# Substitutions in a nanobody modelled against an acyl carrier protein

Target, an acyl carrier protein from Lysinibacillus: MDNNIYEKILNILQEIRPDINFTSSEGLISNEILDSFDVITIISLIMEEFLIKIDVDDITPEYFDSVTNIVTLVQKNINHG

Starting binder, a 117-residue nanobody: QVQLQESGGGLVQPGGSLRLSCAASGSIFSNDVVGWYRQAPGKQREPVAISLEEVITAYAEPVKGRFTISRDNAQNKVYLQMNSLKPEDTAVYYCWLLRARTGRESWGQGTQVTVSS

A model of the two together, with the target as the first chain:
Amino acid sequence: MDNNIYEKILNILQEIRPDINFTSSEGLISNEILDSFDVITIISLIMEEFLIKIDVDDITPEYFDSVTNIVTLVQKNINHG
Amino acid sequence: QVQLQESGGGLVQPGGSLRLSCAASGSIFSNDVVGWYRQAPGKQREPVAISLEEVITAYAEPVKGRFTISRDNAQNKVYLQMNSLKPEDTAVYYCWLLRARTGRESWGQGTQVTVSS
């Protein structure tokens, strides 16, 4: 896992939800820690931070259920952009 | 720095419709998030509907199927079509923009929507 990407994503998440400890949280979607408003906001900030486009078909609960999965989504799109 | 100005609020009977408009003083970019929040008396401001690009939207559960957000980036406008209004929709509605480039929020001054028989 690219630590630079991980740290940037963590900073984005903490800006959006400063009430959540993302280093110790699991099941961000499956445990209803993040809602759909949070996910859309995260996508907006990620696309700008990494200068990438995220396909709407990739906006899935599985990709947003953990910080590691969000990193995987970002890495997928950096390699194509 | 972007100034937002809402219009279209008012008094309406239950079951009625209103269309809120929001004019932005500057550009709305495609990766900016735009939306509507509301605040009822004695309650915290809550999200109602947001849009990222034209196709990615989210709605609060109580308004799903009744409210529709839309955006016109060319005219720097955001809209909220509110149908089948209920007394619990009574609130001040605020236009909101999250600038993706800076992470900064902009808020309008609000427009009152009152649903009463």

Residues are numbered sequentially along each chain, not by an antibody scheme. All structures and effects came from comparing computed models, not from measurement.

The site was mostly helical. The nanobody's CDR2 covered a largely hydrophobic surface of the target, formed by Phe37, Ile40, Ile43, Met47, Val56 and Ile59, and reached the target's Lys53 in a loop. CDR1 met the target's Ser44, Met47 and Glu48, while CDR3 rested against Glu48. Each mutant was compared with the reference, the best design up to that point, beginning with the starting nanobody.

## The central helix and the Lys53 loop

The first mutant combined Asn31Ser in CDR1 with Leu52Thr in CDR2. Asn31 had hydrogen-bonded to the target's Ser44 and Glu48 and touched Met47, while Leu52 had lain against Ile40, Ile43, Ser44 and Met47. The pair was expected to reduce affinity greatly, and no reliable binding arrangement emerged. Shorter side chains may have lost both polar reach and hydrophobic cover, though their effects could not be separated.

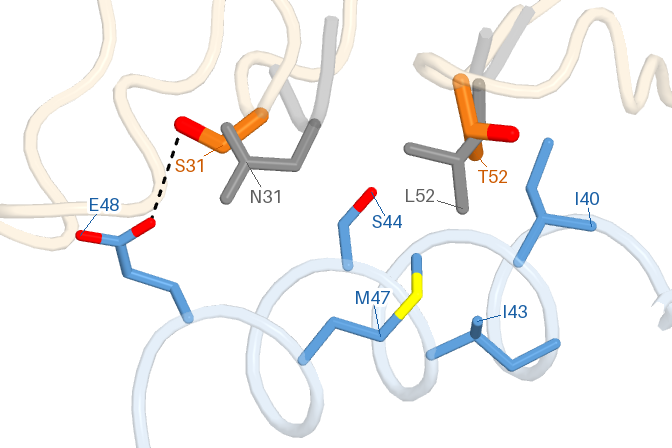
Asn31Ser and Leu52Thr near the target's Ile40, Ile43, Ser44, Met47 and Glu48, with old side chains in gray, new ones in orange and target residues in blue. Dashes in these pictures mark polar contacts in a single prediction; the text counts only contacts that most of the models share.

Thr57Arg changed a CDR2 residue that only grazed the target's Ile40. It was predicted to be neutral and was not kept. Arginine made the same marginal contact, suggesting that its extra length and charge found no partner.

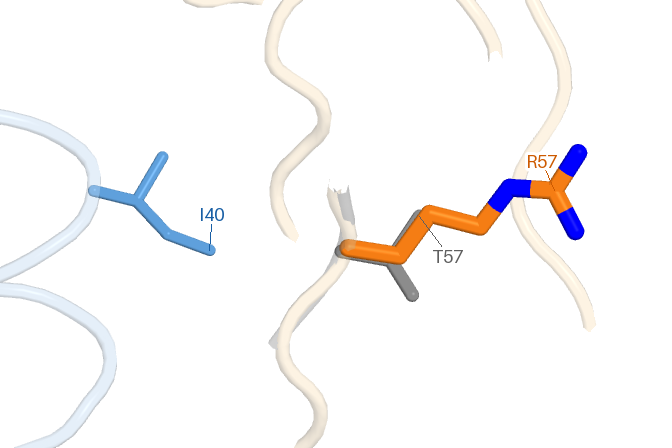
Thr57Arg beside the target's Ile40.

Glu53Asn replaced the CDR2 glutamate that formed a salt bridge with the target's Lys53. The calculation strongly disfavored it, and the nanobody's placement became uncertain. Asparagine is shorter and uncharged, so the loss of the ion pair was the likely cause.

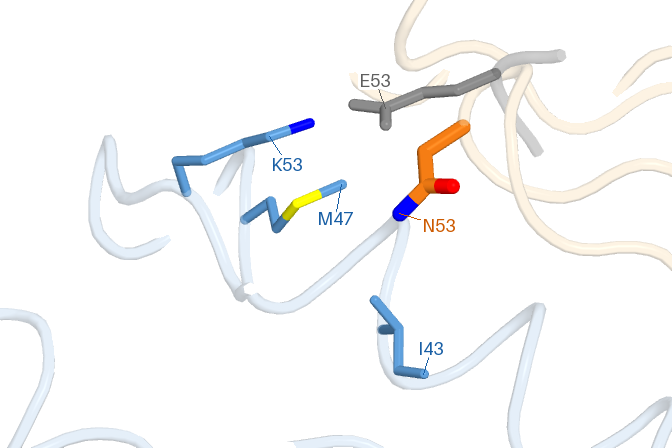
Glu53Asn, superimposed on the reference pose, with the target's Ile43, Met47 and Lys53.

Leu98Phe and Arg101Ile were made together in CDR3. Leu98 had brushed the target's Thr41 and Leu45, and Arg101 had leaned on Glu48. Predicted affinity was essentially unchanged, so the reference stood. Phe98 packed against Thr41 and Leu45, Ile101 still met Glu48, and the binder's Asn31 and Ala100 gained interactions with the target's Ser44. Additional contacts alone did not make a better design.

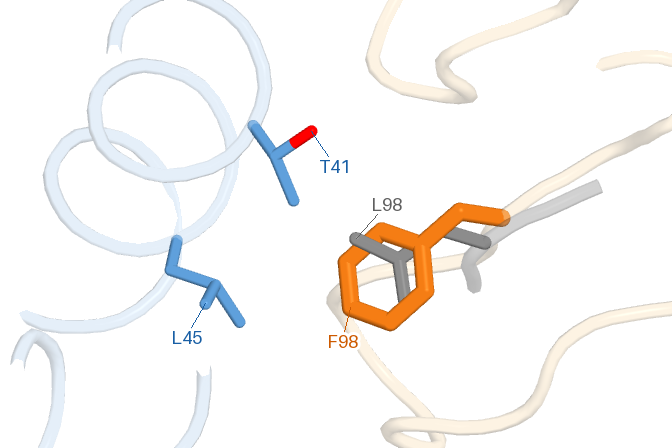
Leu98Phe with the target's Thr41 and Leu45.

## The Phe37 and Ile40 surface

Tyr59Asp altered a CDR2 residue lying at the fringe of the target's Phe37. This mutant was expected to be a weaker binder. Aspartate kept the same faint contact, which left the result unexplained. A new negative charge facing an acidic protein may have been unfavorable, or the tyrosine may have supported the nanobody's own structure.

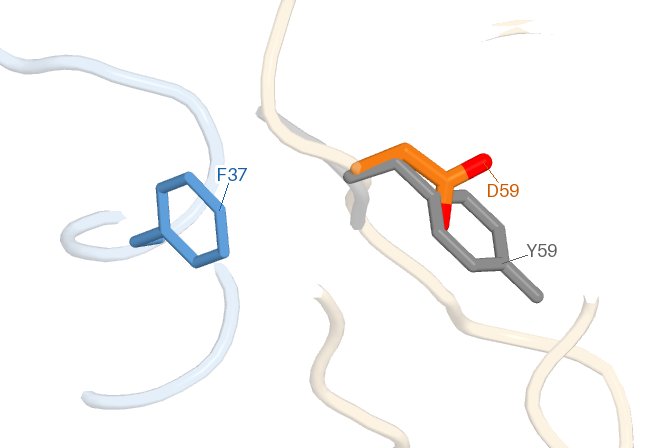
Tyr59Asp near the target's Phe37.

The next mutant paired Val33Leu in CDR1 with Ile56Leu in CDR2. Val33 had scarcely reached the target's Ile40, Thr41 and Ser44, and Ile56 had packed against its Ile40, Val56 and Ile59. The combination was expected to enhance affinity and became the reference.

Leu33 now sat against the residues that valine had skimmed, while Leu56 retained the target's Ile40 and Ile59 but lost Val56. The binder's Ala58 also gained contact with the target's Ile40, and its Ala60 with Phe37. Reshaping two nonpolar side chains may have seated the nanobody better, but neither could be credited alone.

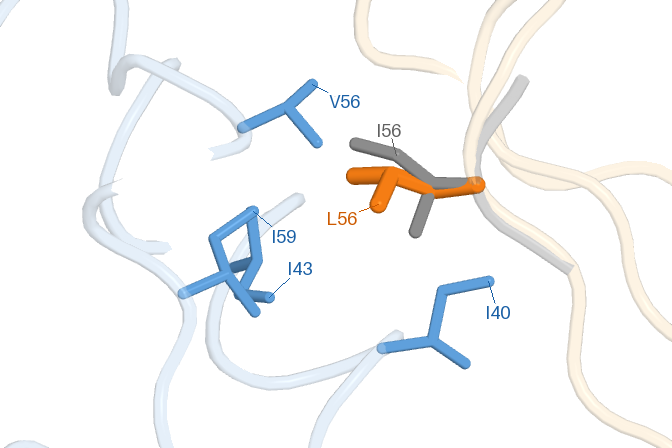
Ile56Leu among the target's Ile40, Ile43, Val56 and Ile59.

## CDR1 and CDR2 along the helix face

Leu33Pro and Glu53Lys replaced, respectively, the leucine on the target's Ile40, Thr41 and Ser44 and the glutamate paired with its Lys53. Together they were predicted to be highly deleterious. Pro33 reached only Ser44, and the binder's new lysine lay against Met47 with no salt bridge. The binder's Leu56 gained the target's Val56, but its Ile50 and Ala58 lost Ile40, and its Leu52 lost Met47. Charge repulsion and proline's constrained backbone were both plausible causes.

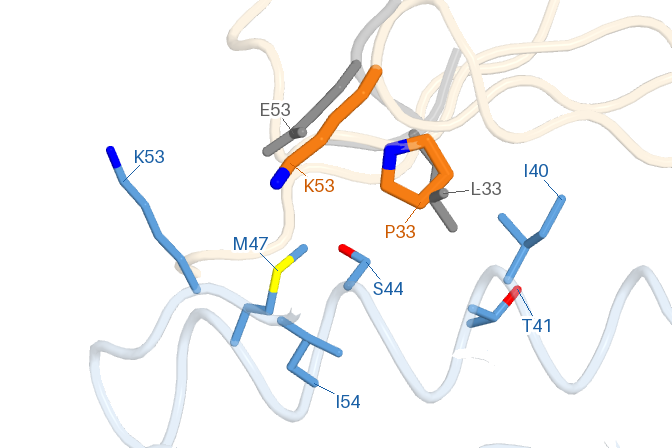
Leu33Pro and Glu53Lys with the target's Ile40, Thr41, Ser44, Met47 and Lys53.

Leu33Val and Glu53Asn changed the same two residues, one packed on the target's helix and the other paired with its lysine. A much weaker binder was expected. Val33 made only glancing contacts, Asn53 held none consistently, and Ala58 lost the target's Ile40. Glu53Asn had already been strongly disfavored alone, so the missing salt bridge could have sufficed to explain this result.

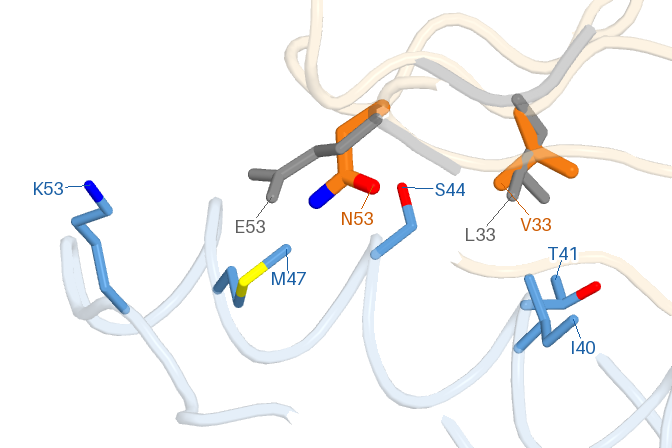
Leu33Val and Glu53Asn with the target's Ile40, Thr41, Ser44, Met47 and Lys53.

Leu56Val was combined with Tyr59Asp in CDR2. Leu56 had rested on the target's Ile40 and Ile59, and Tyr59 had lightly touched Ser36 and Phe37. The calculation disfavored this mutant by a wide margin. Both new residues kept the same partners, so the contacts offered no explanation. Asp59 was suspect from its earlier result, although the smaller valine may have added to the cost.

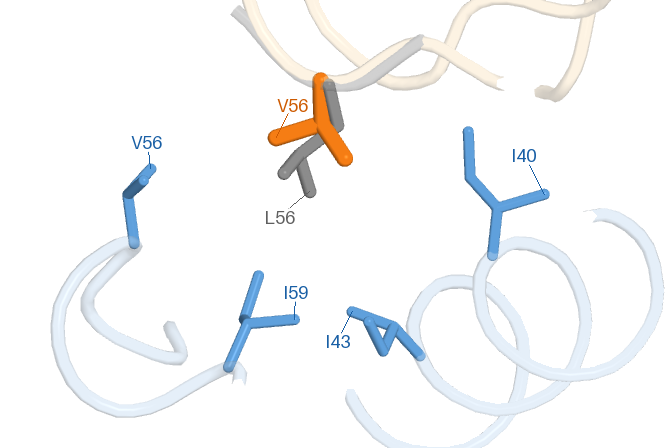
Leu56Val among the target's Ile40, Ile43, Val56 and Ile59.

Leu33Glu came with Tyr59His, changing the leucine against the target's Ile40, Thr41 and Ser44 and the tyrosine bordering Ser36 and Phe37. Affinity was expected to fall sharply. Glu33 kept the helix contacts and added a hydrogen bond to Thr41, while His59 remained peripheral. The binder's Leu56 gained the target's Val56, but its Asn31 lost Met47, and its Ile50 and Ala58 lost Ile40. Burying a carboxylate may have cost more than the hydrogen bond returned, though histidine could also have contributed.

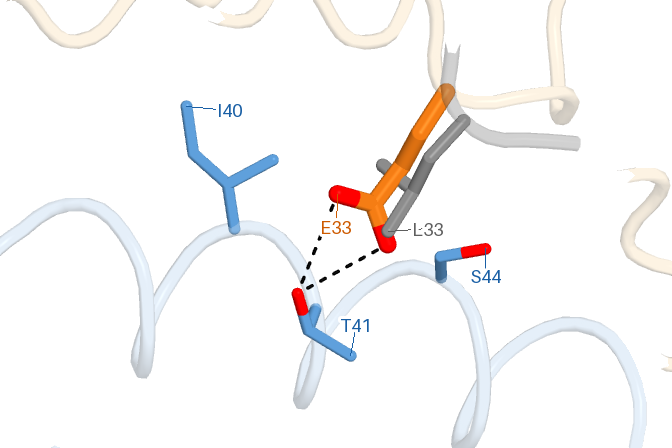
Leu33Glu against the target's Ile40, Thr41 and Ser44.

Leu33Phe alone put an aromatic ring where leucine had met the target's Ile40, Thr41 and Ser44. It was predicted to be severely deleterious, and the complex could not be modelled with confidence. Since both residues are hydrophobic, the rigid ring was probably too bulky for this space.

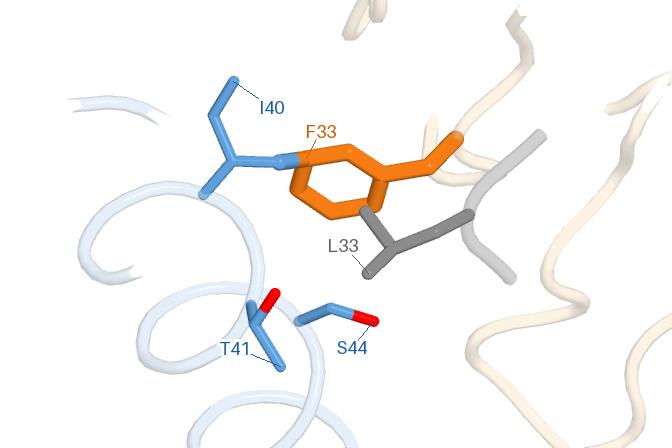
Leu33Phe with the target's Ile40, Thr41 and Ser44.

## CDR3 and the acidic rim

Gly103Arg added a side chain at a CDR3 position that had made no lasting contact with the target. The calculation favored it, and it was carried into the reference. Arg103 packed against the target's Glu15 and formed salt bridges with both Glu15 and Glu49. Its long, positively charged side chain apparently extended the interface to an unused acidic patch. The contrast with Thr57Arg suggested that arginine helped when carboxylates were within reach.

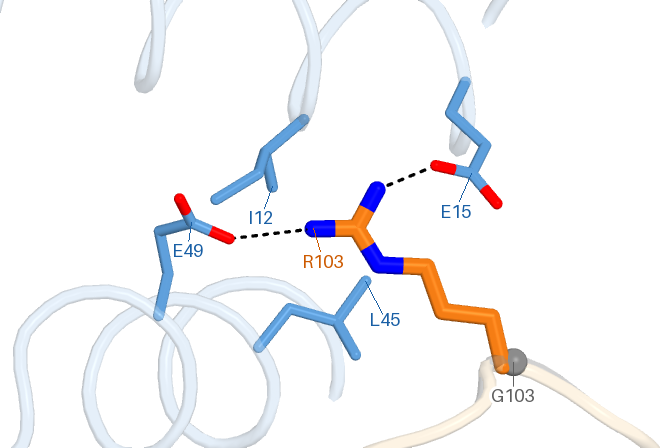
Gly103Arg with the target's Ile12, Glu15, Leu45 and Glu49.

## The helix face and its neighboring loops

Leu33Phe was next paired with Ala58Pro in CDR2. Leu33 had contacted the target's Ile40, Thr41 and Ser44, and Ala58 had sat against Ser36, Phe37 and Ile40. This mutant was expected to bind far more weakly and gave no dependable pose. Phe33 had behaved similarly by itself, so the effect of proline remained unknown.

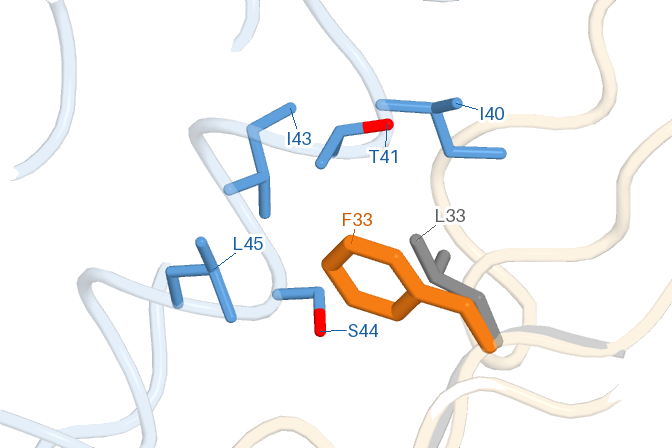
Leu33Phe, superimposed on the reference pose, with the target's Ile40, Thr41, Ile43, Ser44 and Leu45.

Glu53Asn was then made alone in the Arg103 background, where the glutamate still paired with the target's Lys53. It was again expected to reduce affinity greatly. Asn53 found no stable partner, the binder's Asn31 lost packing against the target's Met47 and Glu48, and its Ala58 lost Ile40. The salt bridge seemed to help position the wider interface, a role that the ion pairs in CDR3 did not replace.

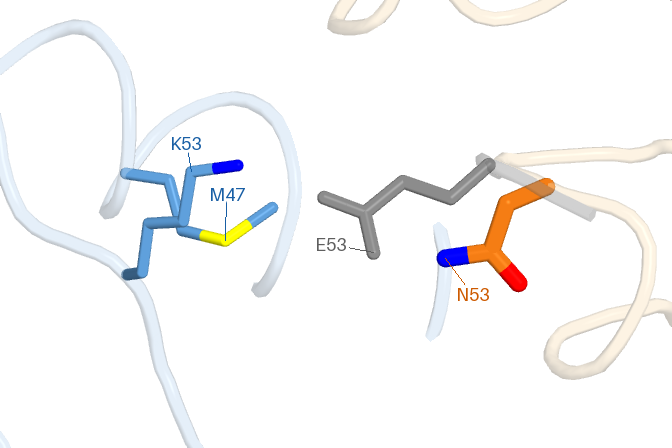
Glu53Asn near the target's Met47 and Lys53.

Phe29Gly and Leu33Val were combined in CDR1. Phe29 had no persistent target contact, whereas Leu33 lay on the target's Ile40, Thr41 and Ser44. The pair was predicted to be beneficial and became the reference. Gly29 also stayed clear of the target, the restored Val33 just grazed Ile40 and Ser44, and the binder's Ala58 lost Ile40.

These contacts did not explain the gain. Glycine may have let CDR1 adopt a more suitable shape, but its effect was not isolated. The result did show that the closer packing of Leu33 was dispensable in this background.

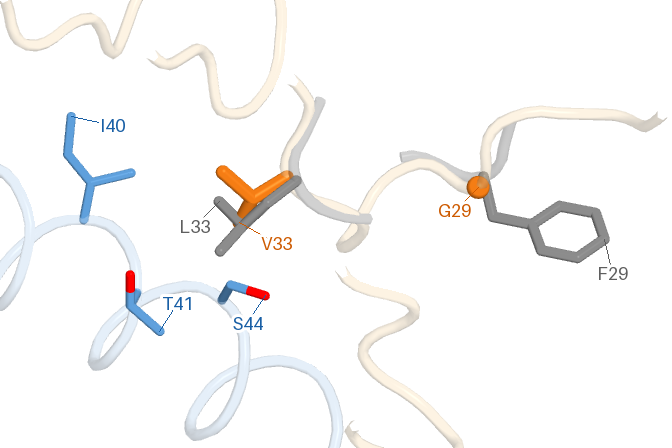
Phe29Gly and Leu33Val with the target's Ile40, Thr41 and Ser44.

Leu56Tyr in CDR2 was accompanied by Leu98Ala in CDR3. In this reference, Leu56 packed only against the target's Ile59, and Leu98 skimmed Thr41 and Leu45. The mutant was heavily disfavored by the calculation. Tyr56 contacted the target's Ile40, Val56 and Ile59 and hydrogen-bonded to the backbone of Ile54, while Ala98 lost touch with the target. Tyrosine may have crowded the site, or alanine may have left CDR3 poorly supported.

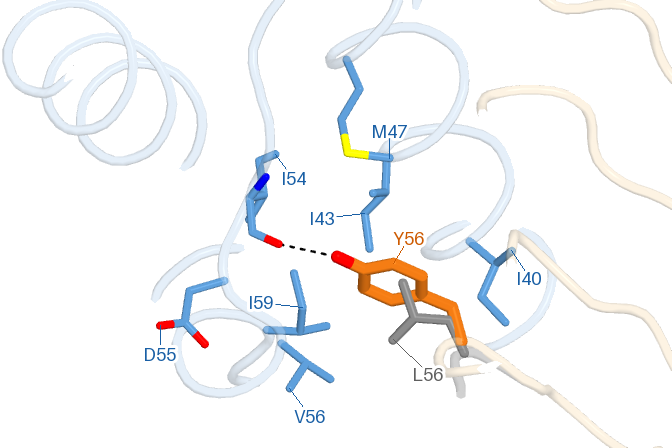
Leu56Tyr with the target's Ile40, Ile54, Val56 and Ile59.

## The resulting interface

The best design carried Phe29Gly, Ile56Leu and Gly103Arg, with position 33 back to valine. Its interface was modelled with confidence, and it was expected to be a much stronger binder than the starting nanobody.

Its sequence: QVQLQESGGGLVQPGGSLRLSCAASGSIGSNDVVGWYRQAPGKQREPVAISLEEVLTAYAEPVKGRFTISRDNAQNKVYLQMNSLKPEDTAVYYCWLLRARTRRESWGQGTQVTVSS

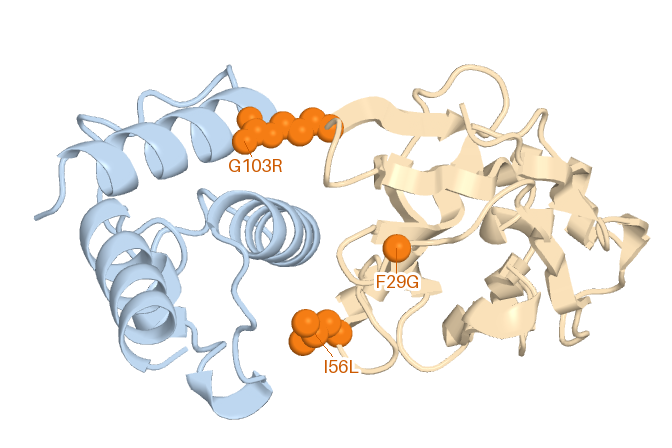
The whole complex, with the target in pale blue, the binder in pale orange and side chains that differ from the start as orange spheres.

The predictions favored a hydrophobic center flanked by complementary charges. At the center, the binder's Pro47, Ile50, Leu52, Leu56 and Ala58 covered the target's Phe37, Ile40, Ile43, Met47 and Ile59, while its Asn31 hydrogen-bonded to Ser44 and Glu48. On one side, the target's Lys53 called for an acidic partner, supplied by the binder's Glu53. On the other, the target's Glu15 and Glu49 suited a long basic side chain, Arg103, which also hydrogen-bonded to Asn11 and packed against Leu45. The binder's Arg101 formed a salt bridge with the target's Glu48, although a mutant with isoleucine there had been neutral.

Within the binder, the calculations favored modest aliphatic residues at positions 33 and 56: valine or leucine at the former, and leucine at the latter. They argued most directly against removing the charge at 53, placing phenylalanine at 33 or introducing aspartate at 59. Shortening Asn31 and Leu52, proline or glutamate at 33, and valine or tyrosine at 56 were disfavored only in combinations, so those warnings were less certain.